The surface this binder covers on a capsid protein from Megamonas runs from the N-terminal tail, across a short helix rich in aliphatic side chains, and onto strands and loops studded with aromatic rings. The binder is an 80-residue miniprotein that meets it mainly through its first and third helices.

The target sequence is: MSRVNVKRVIVSPKFRQVYTVTRTKGHYEKGKFILDEPIKFDISGVITVATAKEVNMIPEGDRINGAMVFYSLVPLHTTTNNPNAISDIIEWQNNKYKIMQVNPWIDYGYYQAVAVRMEGY

The starting binder is: SMTLAQKVQNFEDFVEHLEFLFFQGIAPYLPPADQRRMERAFRRMKRRFRRLMAQGTYRGIRRGKRLVVRFLRELERAAA

Computed backbone of the complex, before any changes:
Amino acid sequence: MSRVNVKRVIVSPKFRQVYTVTRTKGHYEKGKFILDEPIKFDISGVITVATAKEVNMIPEGDRINGAMVFYSLVPLHTTTNNPNAISDIIEWQNNKYKIMQVNPWIDYGYYQAVAVRMEGY
Amino acid sequence: SMTLAQKVQNFEDFVEHLEFLFFQGIAPYLPPADQRRMERAFRRMKRRFRRLMAQGTYRGIRRGKRLVVRFLRELERAAA
Repeated sequence: MSRVNVKRVIVSPKFRQVYTVTRTKGHYEKGKFILDEPIKFDISGVITVATAKEVNMIPEGDRINGAMVFYSLVPLHTTTNNPNAISDIIEWQNNKYKIMQVNPWIDYGYYQAVAVRMEGY
Repeated sequence: SMTLAQKVQNFEDFVEHLEFLFFQGIAPYLPPADQRRMERAFRRMKRRFRRLMAQGTYRGIRRGKRLVVRFLRELERAAA
């Protein structure tokens, strides 16, 4: 037991919630990046309001719509951390959230995704 | 390839995130007596953690990790 692991807390039935991820990948065809059909899948994990530190990572204009943190045992995508994909879109409680940053706490057993609520959804 | 100072900062950043996760996403969903007990346990762990990180040593990091593991095990038991 030399490793700190938050996994069991994040997926505990008492604390977890279910949210839906819409993931869109792409490929190159004749030098042009073409988006594939999106896929949807569910993730179970803890969801919290973003802290002040996490909000500071988001461009000031995007903060007005509200920011949430989605915890996951599996990787979540942004254009920064997956060049063959666009940012994952999360659906939770009838709102959509665009993932802005993923912090890979892999040594601690999870991923932390900071996401902003999309306007008009 | 992180320096020792960077490893200390990374672990301090993690515990700060864990604090927010716990108080915002975990503690409110525990039965009231368990919530109070686990909040006290977190505060005790954090005080000891801070002293260990101030040492700026690999031993301090190792001991700090054991403190956090112990807290998480207590939390899992409370959640069962």

All structures and outcomes here are computed, so they describe predicted interface quality and have never been checked by experiment. Each design applies one or more swaps to the best design so far.

The first design, p.Asn10Leu/p.Tyr29Asp/p.Ala79Asp, is predicted to be deleterious relative to the start. Binder Ala79 originally rests against target Phe15, with binder Tyr29 grazing the same ring, and the variant cannot be placed reliably. Carboxylates may be poor neighbors for that ring, though the swaps are not tested separately.

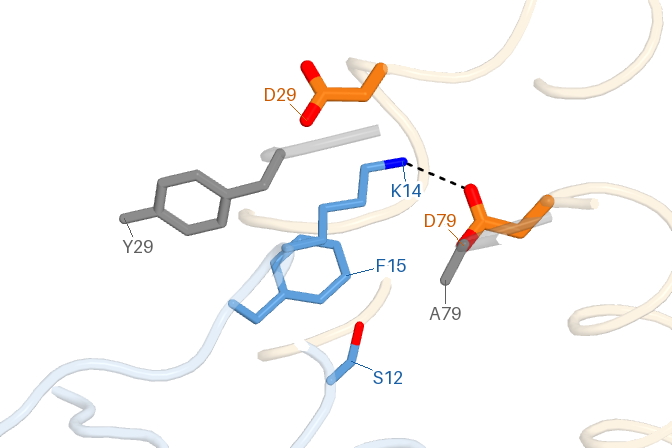
The p.Ala79Asp/p.Tyr29Asp swaps near target Lys14 and Phe15, with old side chains in gray, new ones in orange and target residues in blue. These views use one predicted model apiece and draw its polar contacts as dashes; the text follows the consensus of the predictions, so the two can differ.

Also made from the start, p.Ile26Met is computed to be strongly favorable. In the first helix, isoleucine touches target Val9 and Phe15, while methionine keeps both and reaches Ile10. Its longer, unbranched chain probably fits this hydrophobic patch better. The backbones of binder Ala79 and Ala80 also gain hydrogen bonds to target Lys14. The swap carries forward.

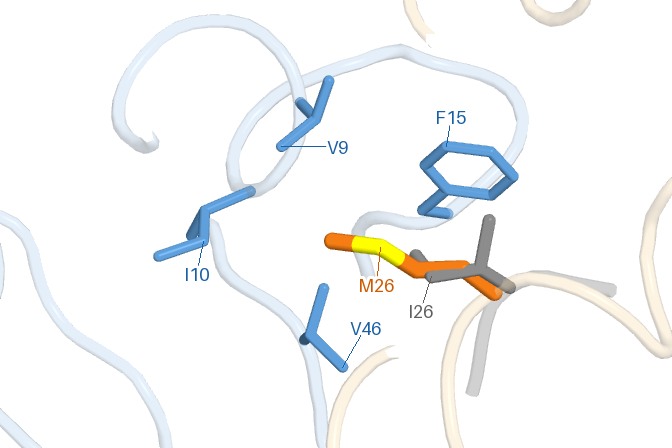
The p.Ile26Met swap among target Val9, Ile10, Phe15 and Val46.

On that background, p.Leu21Phe is predicted to be strongly deleterious. Either side chain meets target Ile10, Val46 and Tyr71, but binder Met26 now loses target Ile10, and binder His17 loses its hydrogen bond to target Gln112. The bulkier ring seems to push its first-helix neighbors out of position.

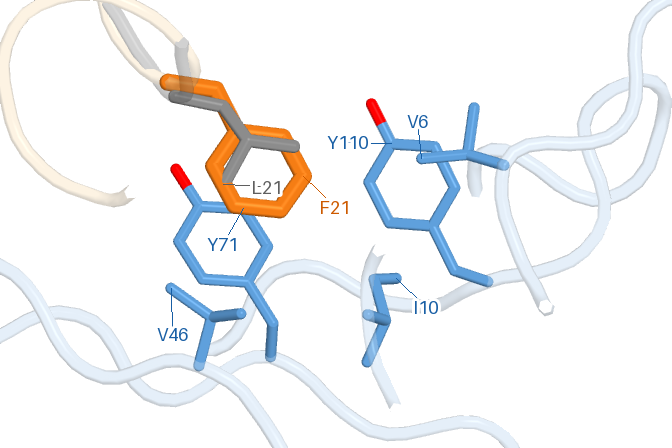
The p.Leu21Phe swap facing target Ile10, Val46 and Tyr71.

At the binder's C terminus, p.Ala80Met is predicted to be neutral and is not kept. Both residues hydrogen-bond to target Lys14 through the backbone, which would explain why the side chain matters little.

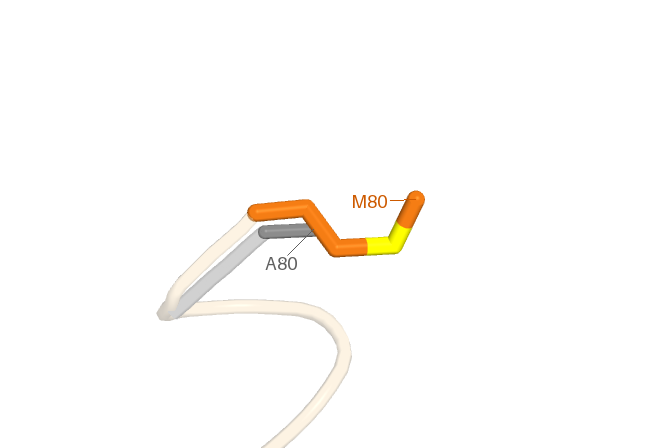
The p.Ala80Met swap, with no target residue near enough to draw.

The combination p.Leu21Ile/p.Leu30Ile/p.Leu72Ala is computed to be highly unfavorable. Binder Leu21 normally sits against target Ile10, Val46 and Tyr71, binder Leu30 leans on target Phe15, and binder Leu72 skims the target's N-terminal valines. No dependable complex emerges, perhaps because reshaping or shortening all these leucines spoils the fit.

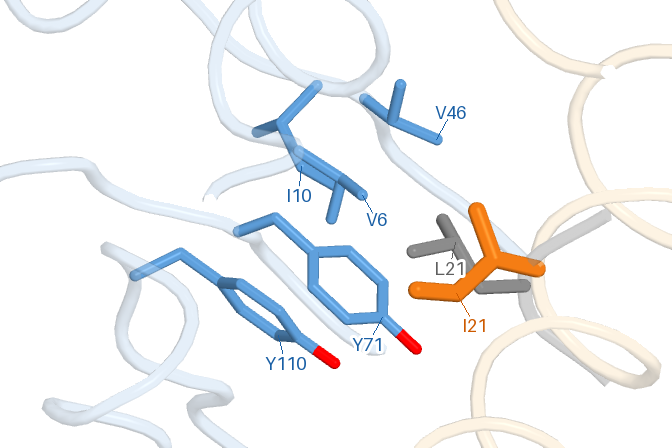
The p.Leu21Ile swap beside target Ile10, Val46 and Tyr71.

In the third helix, p.Arg62Val/p.Val68Ala/p.Glu76Ala is predicted to be neutral and is left behind. Binder position 62 gives up a faint contact with target Met1, while the alanines at 68 and 76 still touch target Val4 and Arg8, respectively. The salt bridge to Arg8 disappears, suggesting that it is dispensable here.

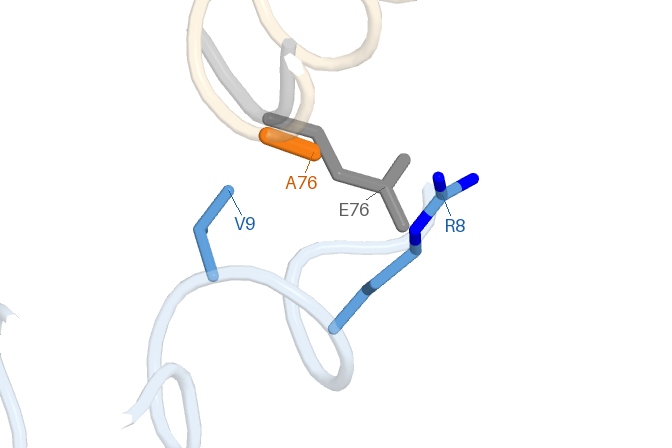
The p.Glu76Ala swap next to target Arg8 and Val9.

The single swap p.Gly25Leu is predicted to be severely deleterious. This first-helix glycine lies just within reach of target Phe15, Val46 and Thr48, and with leucine the binder has no trustworthy placement. There is probably too little room for a large side chain.

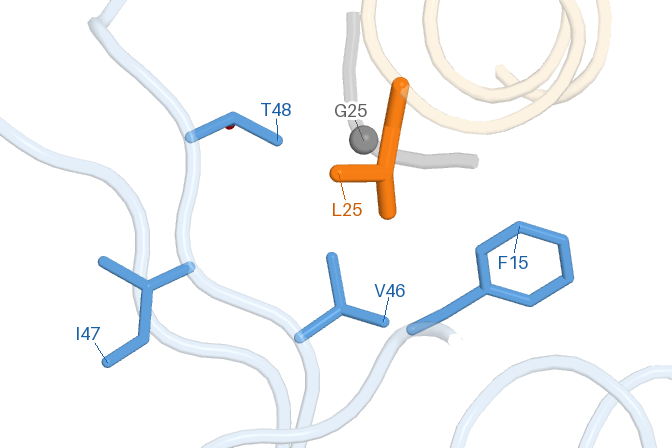
The p.Gly25Leu swap near target Phe15, Val46 and Thr48.

Next, p.Phe14Asn/p.Glu16Tyr/p.Val68Trp is computed to be very unfavorable. Binder Asn14 hydrogen-bonds to target Tyr110 but lacks phenylalanine's reach to Val4 and Val6. Binder Tyr16 touches target Lys53 without the former salt bridge, and binder Trp68 stays on target Val4. Binder His17 also loses hydrogen bonds to target Tyr71 and Tyr110, leaving several possible causes.

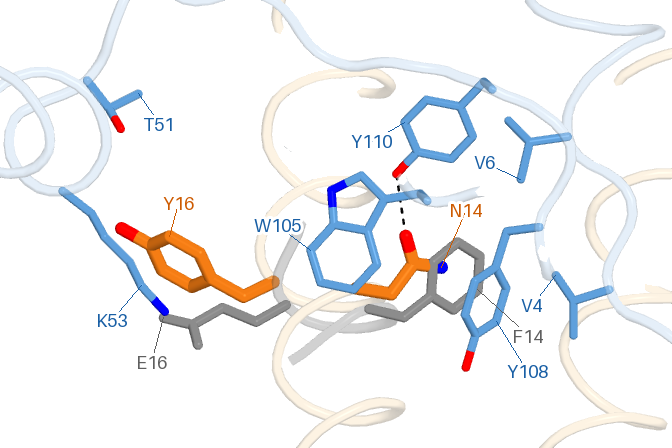
The p.Phe14Asn/p.Glu16Tyr swaps with target Lys53, Trp105, Tyr108 and Tyr110.

The design p.Phe11Trp/p.Phe14Val/p.Tyr29Leu is predicted to be strongly deleterious. Beforehand, binder Phe11 meets target Tyr108, binder Phe14 nestles among target valines and aromatic rings, and binder Tyr29 lies on target Phe15. The new complex is too uncertain to show which change matters.

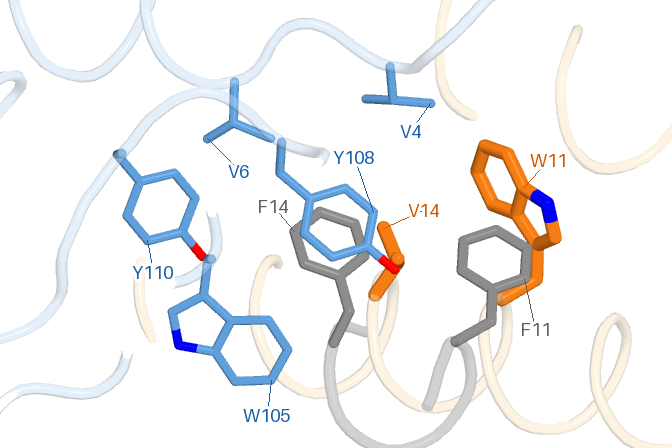
The p.Phe14Val/p.Phe11Trp swaps by target Trp105, Tyr108 and Tyr110.

With p.His17Leu/p.Arg62Phe/p.Arg66Tyr, the result is computed to be highly unfavorable. Leucine keeps histidine's neighbors but cannot make its hydrogen bonds to target Tyr71, Tyr110 and Gln112. Binder Phe62 finds no lasting partner, binder Tyr66 reaches target Met1, and binder Tyr29 leaves target Phe15. The missing hydrogen bonds are a plausible cause, although the swap is not isolated.

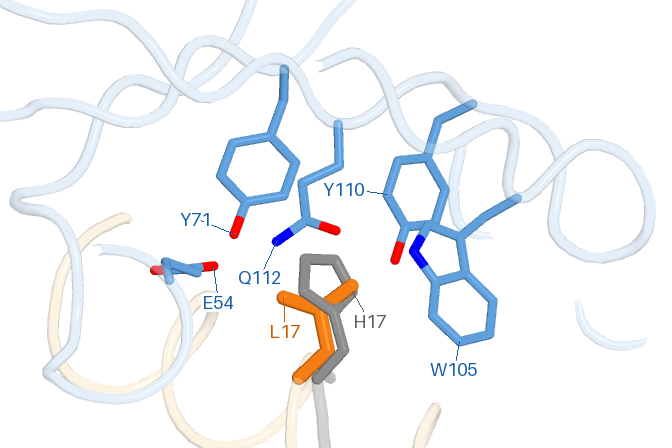
The p.His17Leu swap amid target Tyr71, Trp105, Tyr110 and Gln112.

On its own, p.Leu75Gly is predicted to be severely deleterious. The leucine covers target Val9 and Phe15, and without it no convincing binding arrangement appears. Glycine removes that hydrophobic cover and may also loosen the third helix.

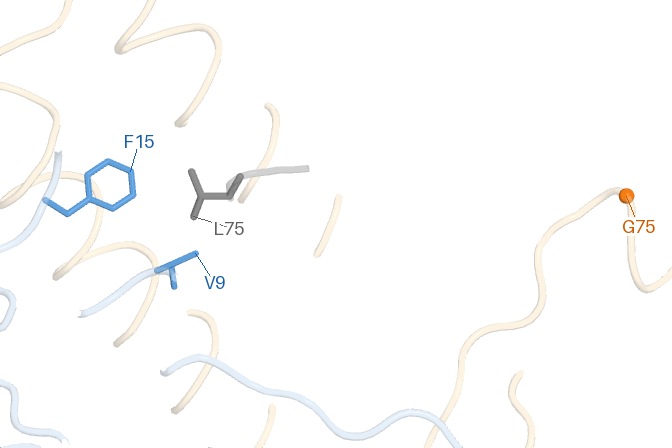
The p.Leu75Gly variant laid onto the earlier design's pose, beside target Val9 and Phe15.

Back in the first helix, p.Phe14Lys is computed to be strongly unfavorable. Lysine retains target Trp105 and Tyr108 and forms a salt bridge with Asp107, but loses Val4, Val6 and Tyr110. Binder Phe11 also slips off target Tyr108. The ion pair apparently cannot pay for putting a charge in a largely nonpolar site.

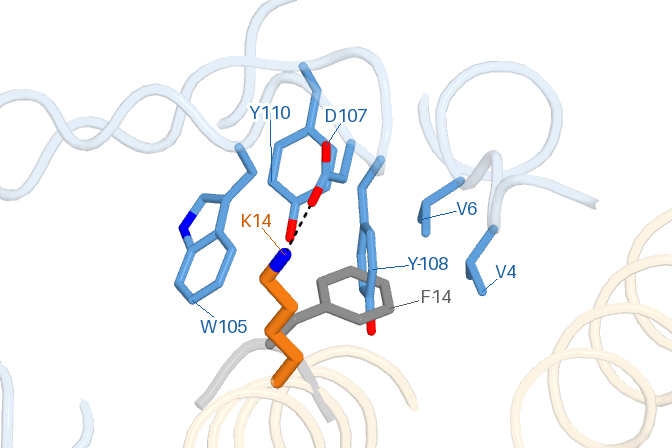
The p.Phe14Lys swap with target Trp105, Asp107 and Tyr108.

At the same position, p.Phe14Ser is predicted to be highly deleterious. The binder's placement becomes uncertain, so serine's contacts cannot be read. A small polar side chain is probably a poor match for the target rings and valines that surround the phenylalanine.

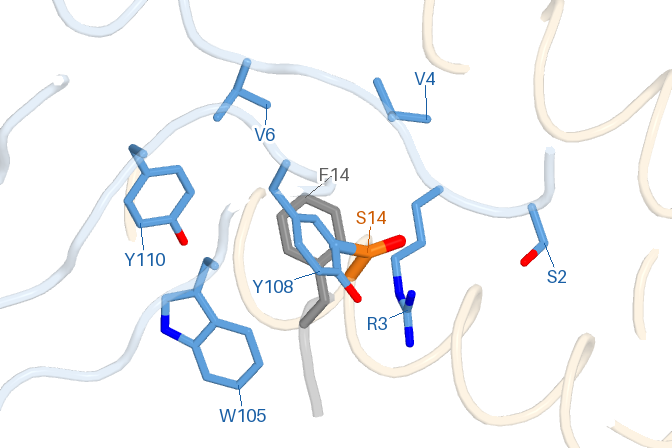
The p.Phe14Ser swap near target Val4, Val6, Trp105 and Tyr108.

Together, p.Gly25Tyr/p.Leu30Trp/p.Leu72Ile are computed to be very unfavorable. Binder Gly25 and Leu72 previously brush the target, and binder Leu30 contacts target Phe15, but the variant has no credible docked position. Crowding at binder position 25 would agree with the earlier leucine result, though the other swaps may contribute.

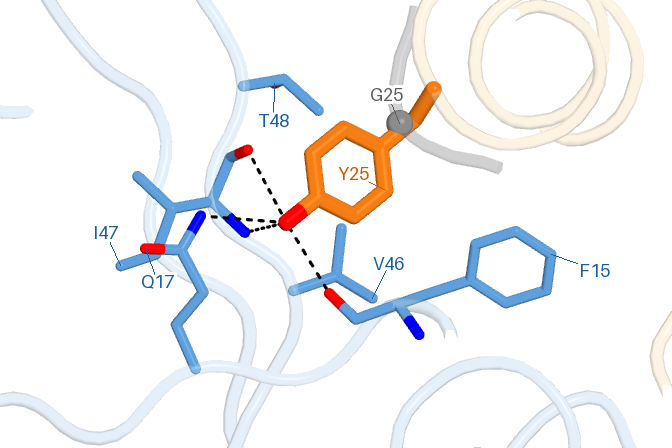
The p.Gly25Tyr swap alongside target Phe15, Gln17, Val46 and Thr48.

The design p.Asn10His/p.Phe20Ser/p.Gln24Leu is predicted to be strongly beneficial. Binder His10 settles against target Trp105, which asparagine only grazes. Binder Leu24 keeps target Thr48 and adds Val49, while binder Ser20 largely withdraws from target Thr51. Closer packing may outweigh that retreat and the loss of binder Ala80's hydrogen bond to target Lys14, but no single swap can take the credit. All three join Met26 in the best design so far.

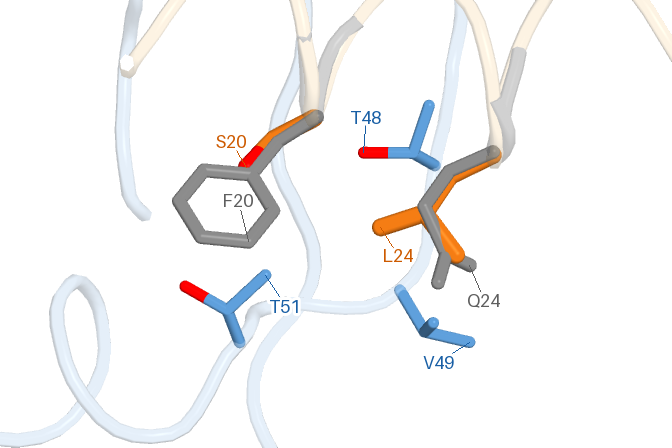
The p.Gln24Leu/p.Phe20Ser swaps along target Thr48, Val49 and Thr51.

Against this new baseline, p.Asp13Tyr/p.Phe14Tyr/p.Leu72Met is computed to be unfavorable. Binder Tyr13 gains target Lys53, closer contact with Trp105 and a hydrogen bond to Asn103, and binder Met72 engages target Val6 and Val9. Binder Tyr14 hydrogen-bonds to target Tyr110 but leaves Val4 and Val6. Binder His10, Phe11 and His17 all give up interactions, so the gains may come at the expense of the existing fit.

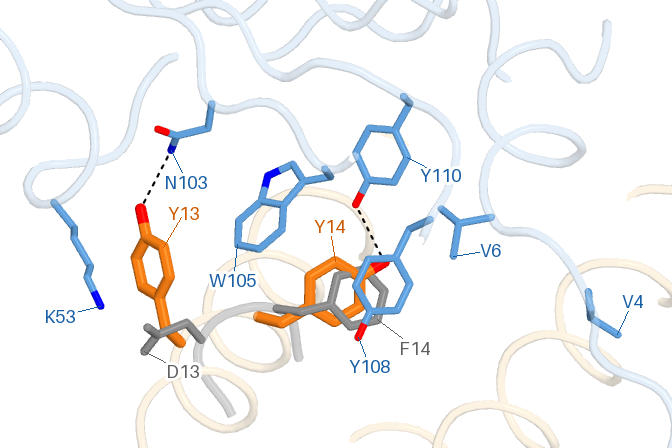
The p.Phe14Tyr/p.Asp13Tyr swaps with target Lys53, Asn103, Trp105 and Tyr110.

By itself, p.His17Asn is predicted to be beneficial, and it carries forward. Asparagine preserves the hydrogen bonds to target Tyr71 and Tyr110 and still touches Trp105 and Gln112, though it no longer hydrogen-bonds to the latter. Binder Ala79 also loses contact with target Lys14. A smaller polar group may sit more comfortably, but the contacts alone do not explain the gain.

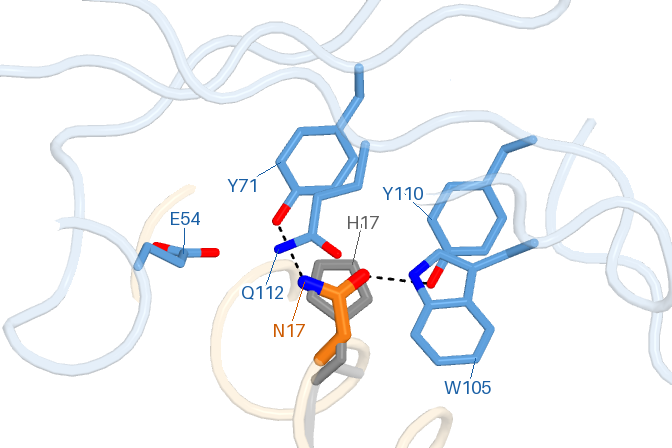
The p.His17Asn swap amid target Tyr71, Trp105, Tyr110 and Gln112.

With binder Asn17 in place, p.Phe14Val is predicted to be neutral and is not adopted. Valine keeps target Trp105, Tyr108 and Tyr110 while losing Val4 and Val6, and binder Asp13 replaces Asn17 against target Trp105. In this background at least, nonpolar contact with the rings seems sufficient.

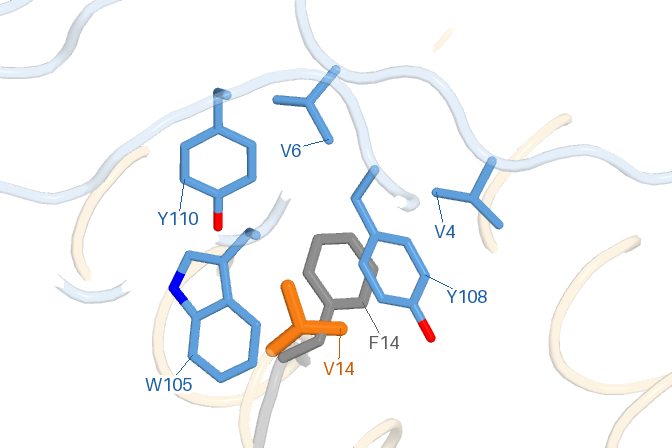
The p.Phe14Val swap among target Val4, Val6, Trp105, Tyr108 and Tyr110.

The combination p.Phe14Tyr/p.Met26Thr/p.Ala79Trp is computed to be strongly unfavorable. Binder Tyr14 loses target Val6, and binder Thr26 keeps target Phe15 but loses Val9 and Ile10. Binder Trp79 spreads from target Phe15 onto Arg8, Val9 and Ser12, while binder Leu75 loses its hold and binder Leu21 trades target Ile10 for Val6. Disrupted packing around the target's short helix is a likely cause.

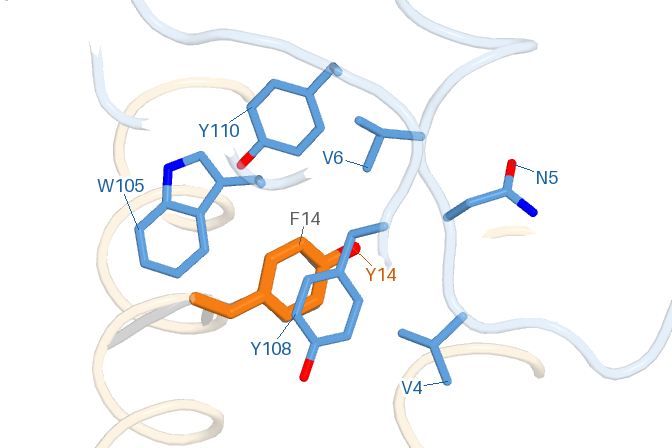
The p.Phe14Tyr swap near target Val4, Trp105, Tyr108 and Tyr110.

The best design overall carries p.Asn10His/p.His17Asn/p.Phe20Ser/p.Gln24Leu/p.Ile26Met. It is computed to be far more favorable than the start, with a confidently predicted interface.

Its sequence is: SMTLAQKVQHFEDFVENLESLFFLGMAPYLPPADQRRMERAFRRMKRRFRRLMAQGTYRGIRRGKRLVVRFLRELERAAA

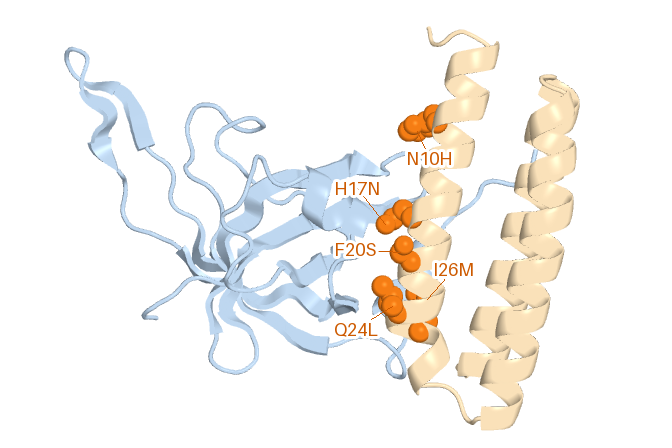
The final complex, with the target in pale blue, the binder in pale orange and side chains that differ from the start as orange spheres.

For this target, the predictions favor well-fitted hydrophobic cover over Val9, Ile10 and Phe15. On the binder, that means methionine at 26 and leucines at 21 and 75, with glycine at 25 where the helix passes close to the target. Against the target's aromatic cluster, they favor a nonpolar residue at binder position 14, either phenylalanine or, in the final background, valine. Beside it, binder position 17 does best with a compact polar residue that hydrogen-bonds to target Tyr71 and Tyr110. Binder His10, Ser20 and Leu24 are favored as a set, while positions 62, 68, 76 and 80 appear more tolerant.

The binder changes to avoid, as modelled, are bulk at 25, a phenyl ring at 21, glycine at 75, and charged or small polar residues at 14. Extra contacts alone are no promise of better predicted binding, especially when they displace the ones that neighboring residues already make.